# Mutating a nanobody against the ATPase CpaF

An exposed β-sheet presents a mixed chemical problem: hydroxyl groups, charges and backbone atoms need polar partners, while the hydrophobic side chains among them favour burial. The site studied here, on the Flp pilus assembly ATPase CpaF from an unclassified *Microbacterium*, consisted of such strands and their adjoining helices and loops. All structures and changes in binding came from computational prediction, with no laboratory measurement.

Target sequence, possibly a single domain: MMMSVDVPDPDVDAGQVIVSLTVFSADPIDQLASFGTERAAGESEHRYSLGTITFDQPDWNARIDQLESALDTLLDFLDPLPEAVLHAEGTVVRIFMTLPRGAETISARLVRRLANLNVTLWIDT

Starting nanobody: DVQLVESGGGLVQPGGSLRLSCAASGDVSGIDLMGWYRQAPGKQRELVATISNVGLTSYADSVKGRFTISRDNAKNTVYLQMNSLRPEDTAVYYCNALRIAPDPDLYHYWGQGTLVTVSS

The two are predicted to dock like this:
Amino acid sequence: MMMSVDVPDPDVDAGQVIVSLTVFSADPIDQLASFGTERAAGESEHRYSLGTITFDQPDWNARIDQLESALDTLLDFLDPLPEAVLHAEGTVVRIFMTLPRGAETISARLVRRLANLNVTLWIDT
Amino acid sequence: DVQLVESGGGLVQPGGSLRLSCAASGDVSGIDLMGWYRQAPGKQRELVATISNVGLTSYADSVKGRFTISRDNAKNTVYLQMNSLRPEDTAVYYCNALRIAPDPDLYHYWGQGTLVTVSS
């Protein structure tokens, strides 16, 4: 029996965006128990996947708004967490994102929100 | 390592409904997102709908209001309820699972596809 596996066509200007919020911690975080408390493969750390959003938006102006909306949606999961949890030693709050080739805009408001929540960005183009 | 089994495709009249299912098995605990793409003849594969491991949903504009993605966590199964179907929805529908590895590699897993034909 043959299985056919297709990979989406790569396109550097396709407008595809993936954003994902993950928290890594040395110790369990009780406030995040509902987010699938898995250990990372080969690590002693706990990994919490707080959500992933993907969309295709080839129009640059519309993509700016859509990206900011997606990021705000994910960051809303962090708002209930105590600041001490977000800044605890051994804790990393990370947004991974893939962006289309070219320039993207992140507003000053969103940059401040990311900083206040102690978020690290990993960006892949 | 992740296997996706699709079902529910077929022939339906315009205005009709279909429900697609995609059961995931294997190493499913690390899947960040599941969803549906479709490809009509002569067209590029396009995103239809996604649902994250925490229940966040997203839809292509062309299906918003007509299609609903949902999941049954106990069965590791996602569903696509397709209502008010149009001839333009005719395509092969592919289930997709996305894993974001810790060294931020993206891994897509695909089903074999199920044909949906909307025709009078």
């Amino acid at each position: 029996m043959m299985m056919s596996v297709d990979v989406p066509d790569p396109d550097v200007d396709a407008g595809q965006v993936i954003v994902s919020l993950t928290v890594f911690s040395a110790d369990p975080i009780d406030q995040l128990a509902s987010f699938g408390t898995e250990r990372a493969a080969g690590e002693s750390e706990h990994r919490y996947s707080l959500g992933t959003i993907t969309f295709d938006q080839p129009d640059w102006n519309a993509r700016i708004d859509q990206l900011e909306s997606a990021l705000d949606t994910l960051l809303d999961f962090l708002d209930p967490l105590p600041e001490a949890v977000l800044h605890a030693e051994g804790t990393v709050v990370r947004i991974f994102m893939t962006l289309p080739r070219g320039a993207e805009t992140i507003s000053a408001r969103l940059v401040r929100r990311l900083a206040n929540l102690n978020v690290t960005l990993w960006i892949d183009t | 390592d992740v296997q996706l089994v699709e079902s529910g495709g077929g022939l339906v009249q315009p205005g009709g409904s279909l429900r697609l299912s995609c059961a995931a098995s294997g190493d499913v605990s690390g899947i960040d997102l599941m969803g549906w793409y479709r490809q009509a003849p002569g067209k590029q594969r396009e995103l239809v709908a996604t649902i994250s491991n925490v229940g966040l949903t997203s839809y292509a504009d062309s299906v918003k209001g007509r299609f609903t993605i949902s999941r049954d966590n106990a069965k590791n199964t996602v569903y696509l309820q397709m209502n008010s179907l149009r001839p333009e929805d005719t395509a092969v529908y592919y289930c997709n699972a996305l894993r974001i590895a810790p060294d931020p590699d993206l891994y897509h897993y695909w089903g074999q596809g199920t044909l949906v034909t909307v025709s009078s």

Residues were numbered sequentially along each chain, without an antibody numbering scheme. Every mutation was made in the nanobody, and each variant was built from and compared with the running best.

## L33A and P102A

With L33A in CDR1 and P102A in CDR3, the modelled interface improved, and both were carried forward. Leu33 had covered the target's Thr52 and Thr54, whereas alanine reached only Thr52. Pro102 had grazed the target's Arg94 and Trp122; Ala102 rested against Phe24 and formed a backbone hydrogen bond to Arg94. Removing proline frees a backbone NH and relaxes the loop, which may have helped, but neither mutation was tested alone.

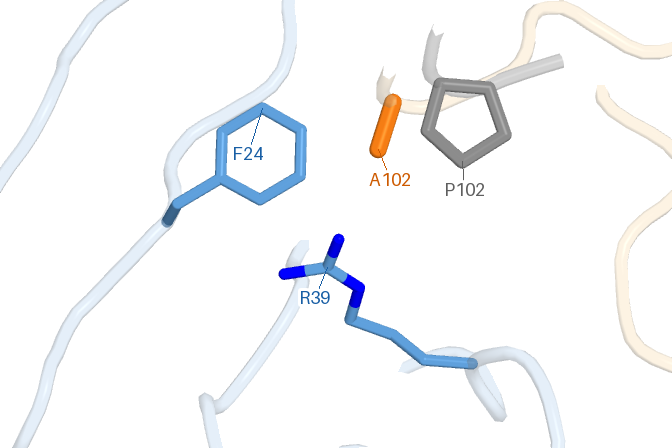
P102A near the target's Phe24 and Arg39, with the old side chain gray, the new one orange and target residues blue. Dashes in these pictures mark polar contacts in a single prediction; the text counts only contacts that most of the models share.

## L106K

The L106K variant was expected to be a stronger binder and became the running best. In CDR3, Leu106 had lain against the target's Ile18 and Phe96, while lysine found no lasting partner. The nanobody repositioned, and its Tyr107 met the target's Phe96 and Thr98 and hydrogen-bonded to Asp124. The benefit therefore appeared indirect.

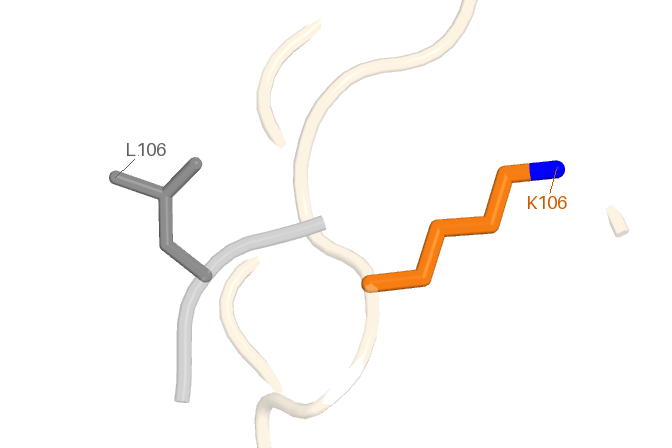
L106K, with the old binder laid onto the new pose and no target residue close enough to draw.

## N53H

The modelled interface deteriorated with N53H, which was discarded. Asn53 in CDR2 had hydrogen-bonded to both the backbone and side chain of the target's Ser49. Histidine merely touched that serine, suggesting that its ring could not reproduce the amide's bonding geometry.

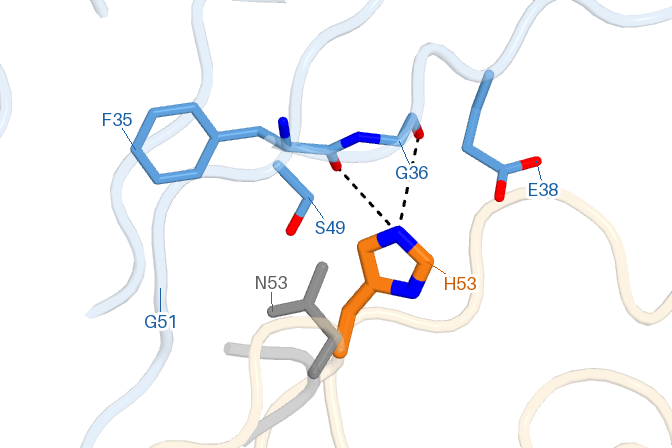
N53H among the target's Phe35, Glu38, Ser49 and Gly51.

## L98G and P104N

Combining L98G and P104N in CDR3 gave a much weaker predicted binder, with no reliable placement on the target. Leu98 had contacted the target's Ile18, and Pro104 its Phe96 and Trp122. The pair removed nonpolar surface and probably loosened the loop, though their separate effects were unknown.

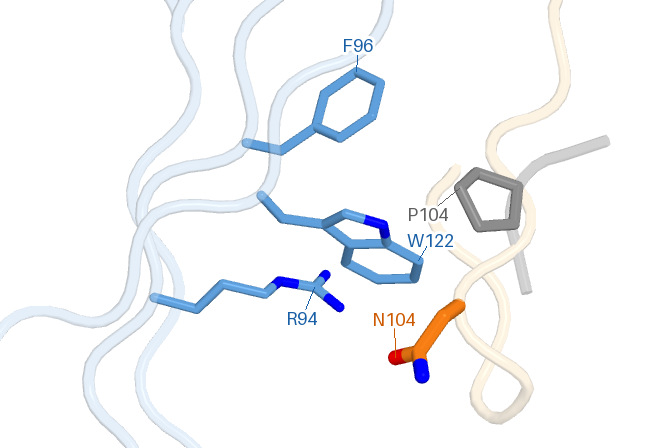
P104N laid onto the earlier pose, near the target's Arg94, Phe96 and Trp122.

## D32N, M34T and N53H

D32N and M34T in CDR1, together with N53H, made the modelled interface deteriorate sharply, leaving the binding mode uncertain. Asp32 had formed a salt bridge with the target's Arg47 and a hydrogen bond to Ser49; Met34 had no persistent contact. Losing the charge plausibly compounded the harm already seen with His53.

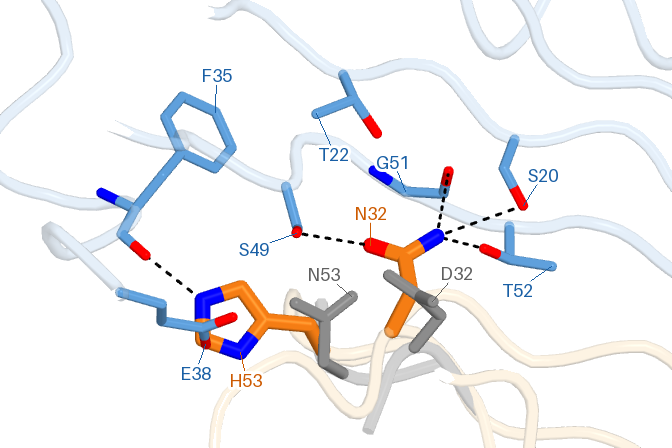
D32N and N53H near the target's Ser20, Phe35, Ser49 and Thr52.

## S58F

S58F alone was expected to give a far weaker binder, and no dependable complex emerged. Ser58 in CDR2 had hydrogen-bonded to the backbone of the target's Thr54. A phenyl ring cannot make that bond and may also have crowded the strand.

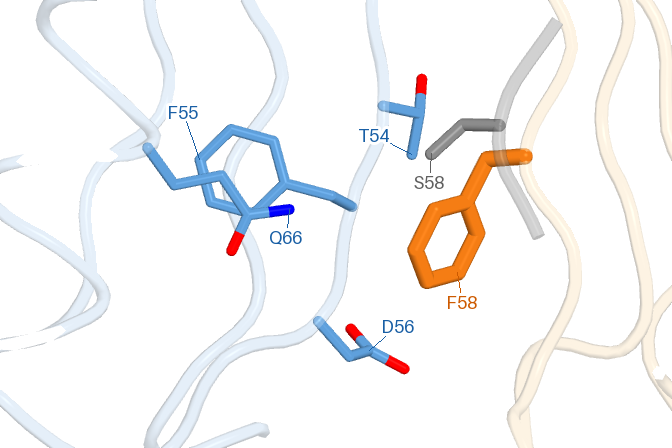
S58F beside the target's Thr54, Phe55, Asp56 and Gln66.

## A101S

A101S left the modelled interface essentially unchanged and was not retained. Both alanine and serine at this CDR3 position only brushed the target's Arg94 and Trp122, so the added hydroxyl apparently found little to do.

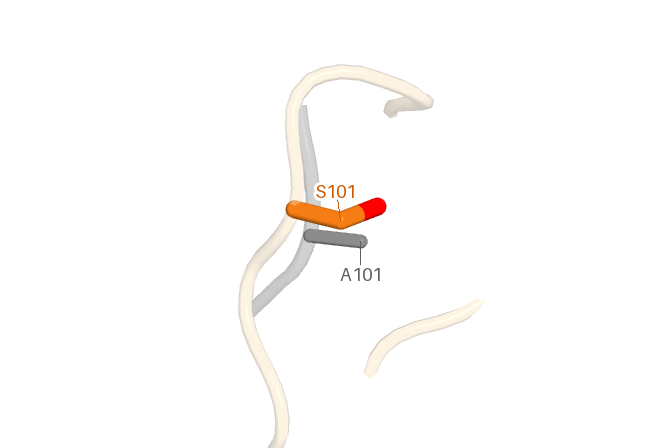
A101S, with no target residue close enough to draw.

## M34T

Predicted binding was about the same with M34T, and the running best stood. Neither side chain engaged the target consistently. This tolerance suggested that M34T had not driven the earlier triple variant's decline.

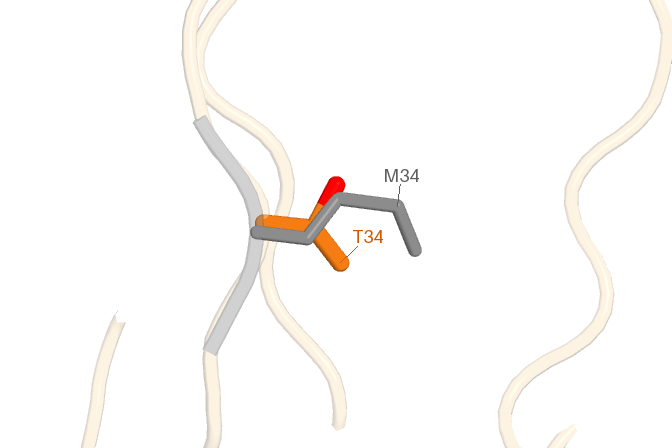
M34T, with no target residue within drawing range.

## D32Y, D103N and P104G

The modelled interface deteriorated greatly with D32Y, D103N and P104G, and the nanobody could not be placed with confidence. Tyrosine removed the charge that had paired with the target's Arg47, and glycine removed the ring lying against its Phe96 and Trp122. Either loss could have mattered, whereas Asp103 in CDR3 had only skimmed that tryptophan.

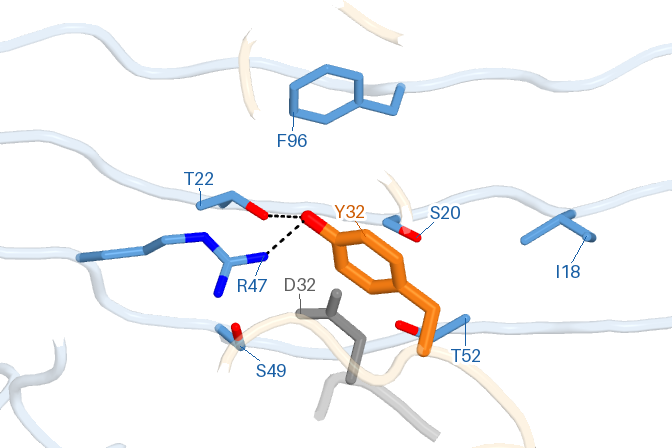
D32Y near the target's Ile18, Arg47, Ser49 and Phe96.

## A101R, P104F and D105P

Three CDR3 mutations, A101R, P104F and D105P, produced an expected weaker binder. Arg101 remained peripheral, and Pro105 made only glancing contacts. Phe104, despite its size, lost proline's contact with the target's Phe96 and scarcely reached Trp122. In the altered arrangement, the nanobody's Lys106 gained a salt bridge to the target's Asp124, but Tyr107 lost its packing. A reshaped loop may have been responsible.

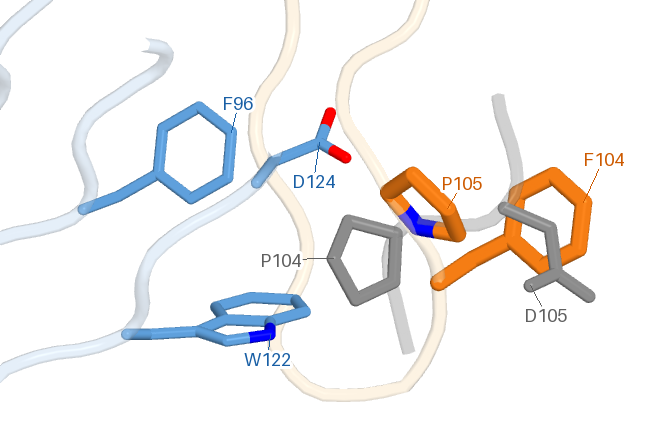
P104F and D105P beside the target's Phe96, Trp122 and Asp124.

## S29Y, I100D and H108D

With S29Y in CDR1 and I100D and H108D in CDR3, the expectation was a much weaker binder. Tyr29 spread across the target's Glu38 to Ala40 and Glu43, while Asp108 lost histidine's faint contacts. Asp100 exchanged isoleucine's contact with the target's Phe96 for salt bridges to Arg47 and Arg94. The new ion pairs may not have repaid the lost hydrophobic burial.

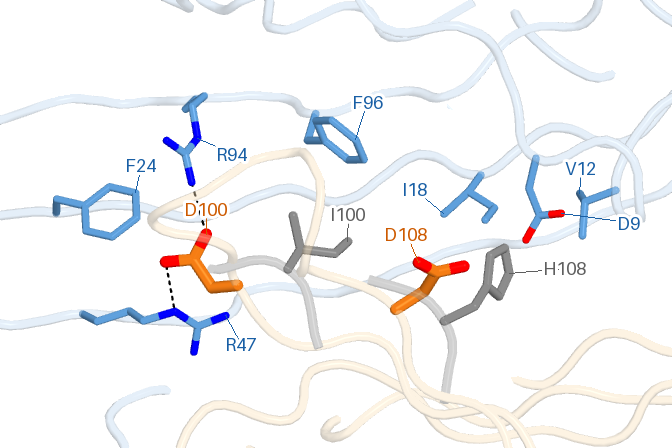
I100D and H108D with the target's Ile18, Phe24, Arg47, Arg94 and Phe96.

## S52D and D105E

S52D and D105E caused a large deterioration of the modelled interface. Ser52 in CDR2 had sat against the target's Thr52; aspartate added contact with Gly51 and a hydrogen bond to the Thr52 backbone. Position 105 stayed unengaged. The contacts did not explain the decline, although partly burying a carboxylate may have been costly.

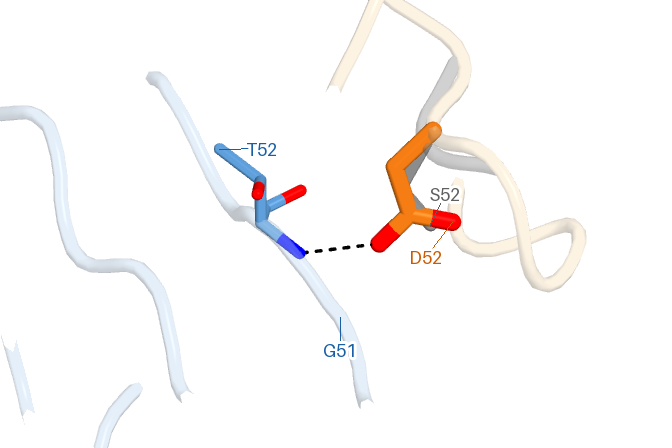
S52D against the target's Gly51 and Thr52.

## A33V and H108G

The A33V and H108G variant was expected to be a far weaker binder and yielded no trustworthy complex. Ala33 had touched the target's Thr52, and His108 had lightly met its Val12, Gln16 and Ile18. Size alone was an unlikely cause, since leucine had fitted at position 33; valine's branching or glycine's flexibility may have disturbed a loop.

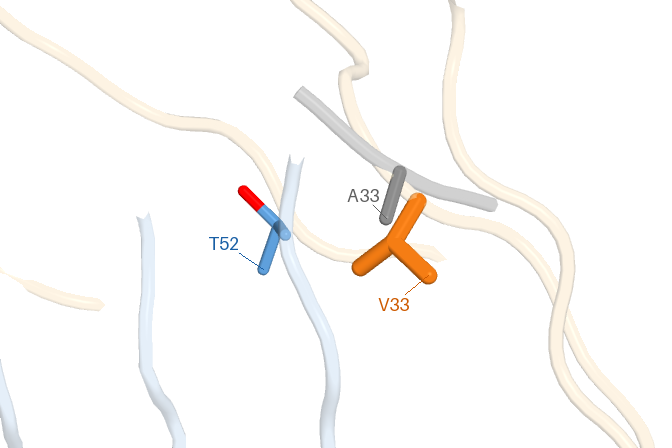
A33V next to the target's Thr52.

## A33E, S58N and A101S

The modelled interface improved with A33E, S58N and A101S, and all three entered the running best. Glu33 kept contact with the target's Thr52 and added hydrogen bonds to the backbone and side chain of Thr54. Asn58 preserved serine's bond to that backbone, while the Ser101 backbone bonded to the target's Arg94. The nanobody's Lys106 also replaced Tyr107 against the target's Phe96 and paired with Asp124. Glutamate's bonds offered a plausible explanation, particularly as A101S alone had been neutral, but its contribution was not isolated.

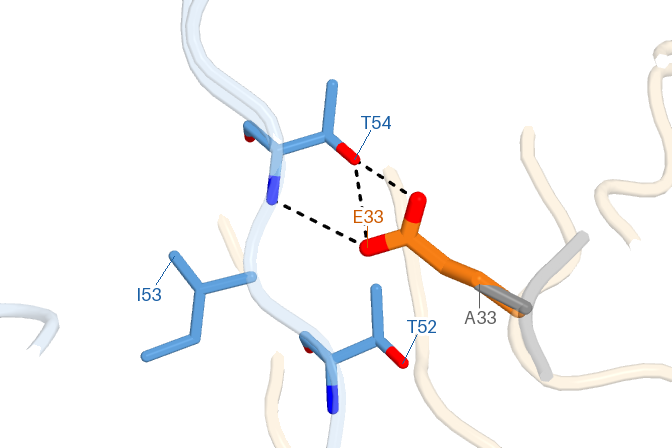
A33E alongside the target's Thr52, Ile53 and Thr54.

## S52A

S52A was expected to give a much weaker binder. Alanine still touched the target's Thr52, but the nanobody moved: its Glu33 lost the bond to the target's Thr54 backbone, and framework Leu47 left Thr54 and Phe55. The serine hydroxyl may have helped organise this region.

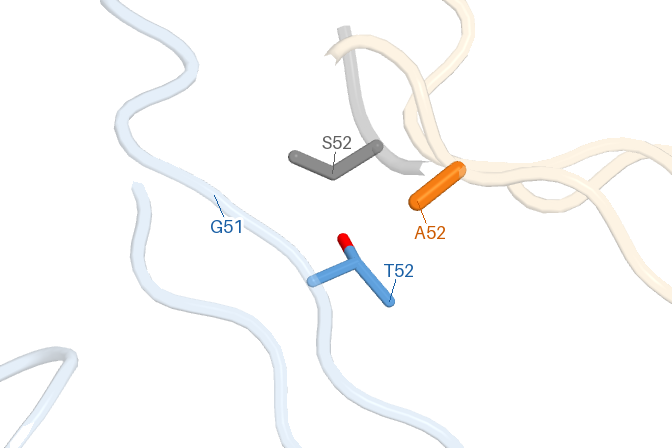
S52A facing the target's Gly51 and Thr52.

## I100D

On its own, I100D made the modelled interface deteriorate severely. Ile100 had contacted the target's Phe96 and bonded through its backbone to Arg47. Aspartate held no stable contact, and the displaced nanobody also lost its Asp32 salt bridge. Both Asp100 variants thus pointed to a need for nonpolar bulk here.

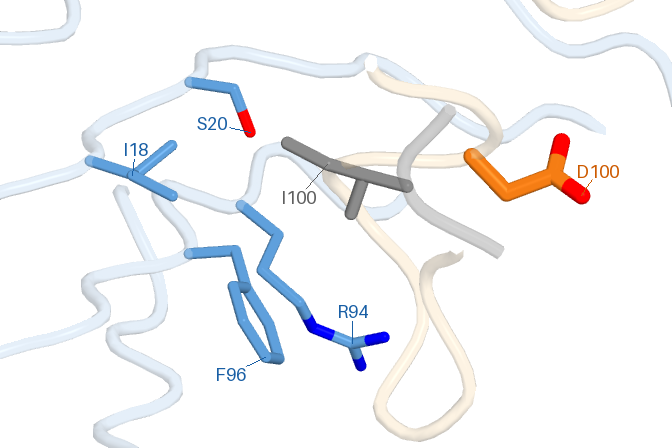
I100D near the target's Ile18, Ser20, Arg94 and Phe96.

## G30K

G30K in CDR1 made little difference to predicted binding and was not kept. Glycine had grazed the target's Arg47, whereas lysine formed a salt bridge with Glu43. However, the nanobody shifted and its Pro104 left the target's Phe96 and Trp122, so gains and losses may have cancelled.

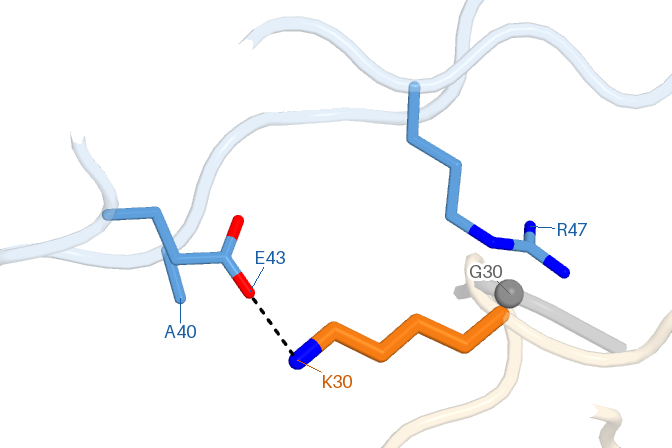
G30K with the target's Ala40, Glu43 and Arg47.

## G30D and E33H

Pairing G30D with E33H gave a far weaker predicted binder whose position remained unresolved. Histidine replaced the carboxylate that had bonded to the target's Thr54, while aspartate added charge and backbone restraint to CDR1 near the target's Arg47. The two effects could not be separated.

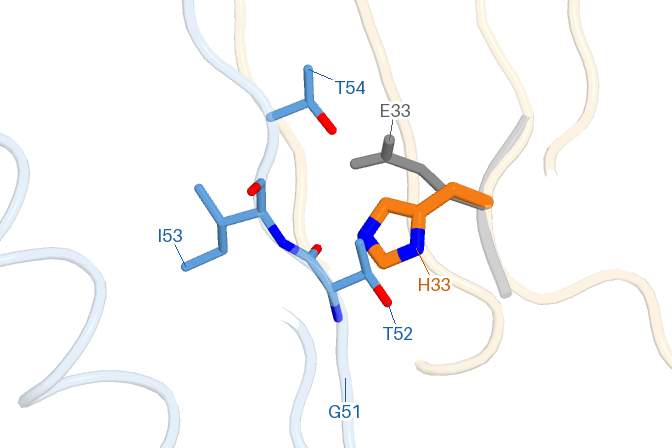
E33H laid onto the earlier pose, beside the target's Gly51 to Thr54.

## The resulting design

The best design overall carried L33E, S58N, A101S, P102A and L106K relative to the start. Its modelled interface was greatly improved and was predicted with confidence.

Final nanobody: DVQLVESGGGLVQPGGSLRLSCAASGDVSGIDEMGWYRQAPGKQRELVATISNVGLTNYADSVKGRFTISRDNAKNTVYLQMNSLRPEDTAVYYCNALRISADPDKYHYWGQGTLVTVSS

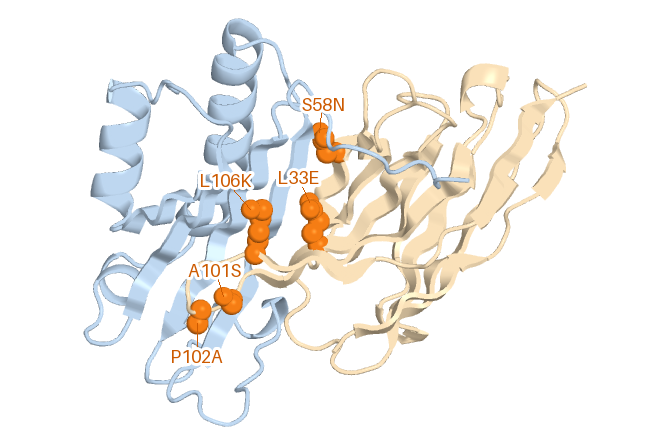
The final complex, with the target pale blue, the nanobody pale orange and side chains differing from the start as orange spheres.

## What the target asks of a binder

Along the target's strands from Arg47 to Thr54, the predictions favoured precisely placed polar groups: nanobody Asp32 for Arg47, Asn53 for Ser49, Ser52 against Thr52, and Glu33 with Asn58 or Ser58 for Thr54. The nanobody's Val54 and Leu56, never mutated, covered the adjacent hydrophobic patch around the target's Phe77.

In CDR3, the predictions favoured nonpolar Leu98, Ile100 and Pro104 over the target's Ile18, Phe96 and Trp122, with Ala102 against Phe24 and Lys106 within reach of Asp124. Support for nanobody positions 32, 33, 98, 102 and 104 came only from combined mutations.

The clearest substitutions to avoid in the nanobody were alanine at 52, histidine at 53, phenylalanine at 58 and aspartate at 100. Added salt bridges brought no predicted gain in variants that also gave up hydrophobic contact with the target's Phe96 at position 100 or 104.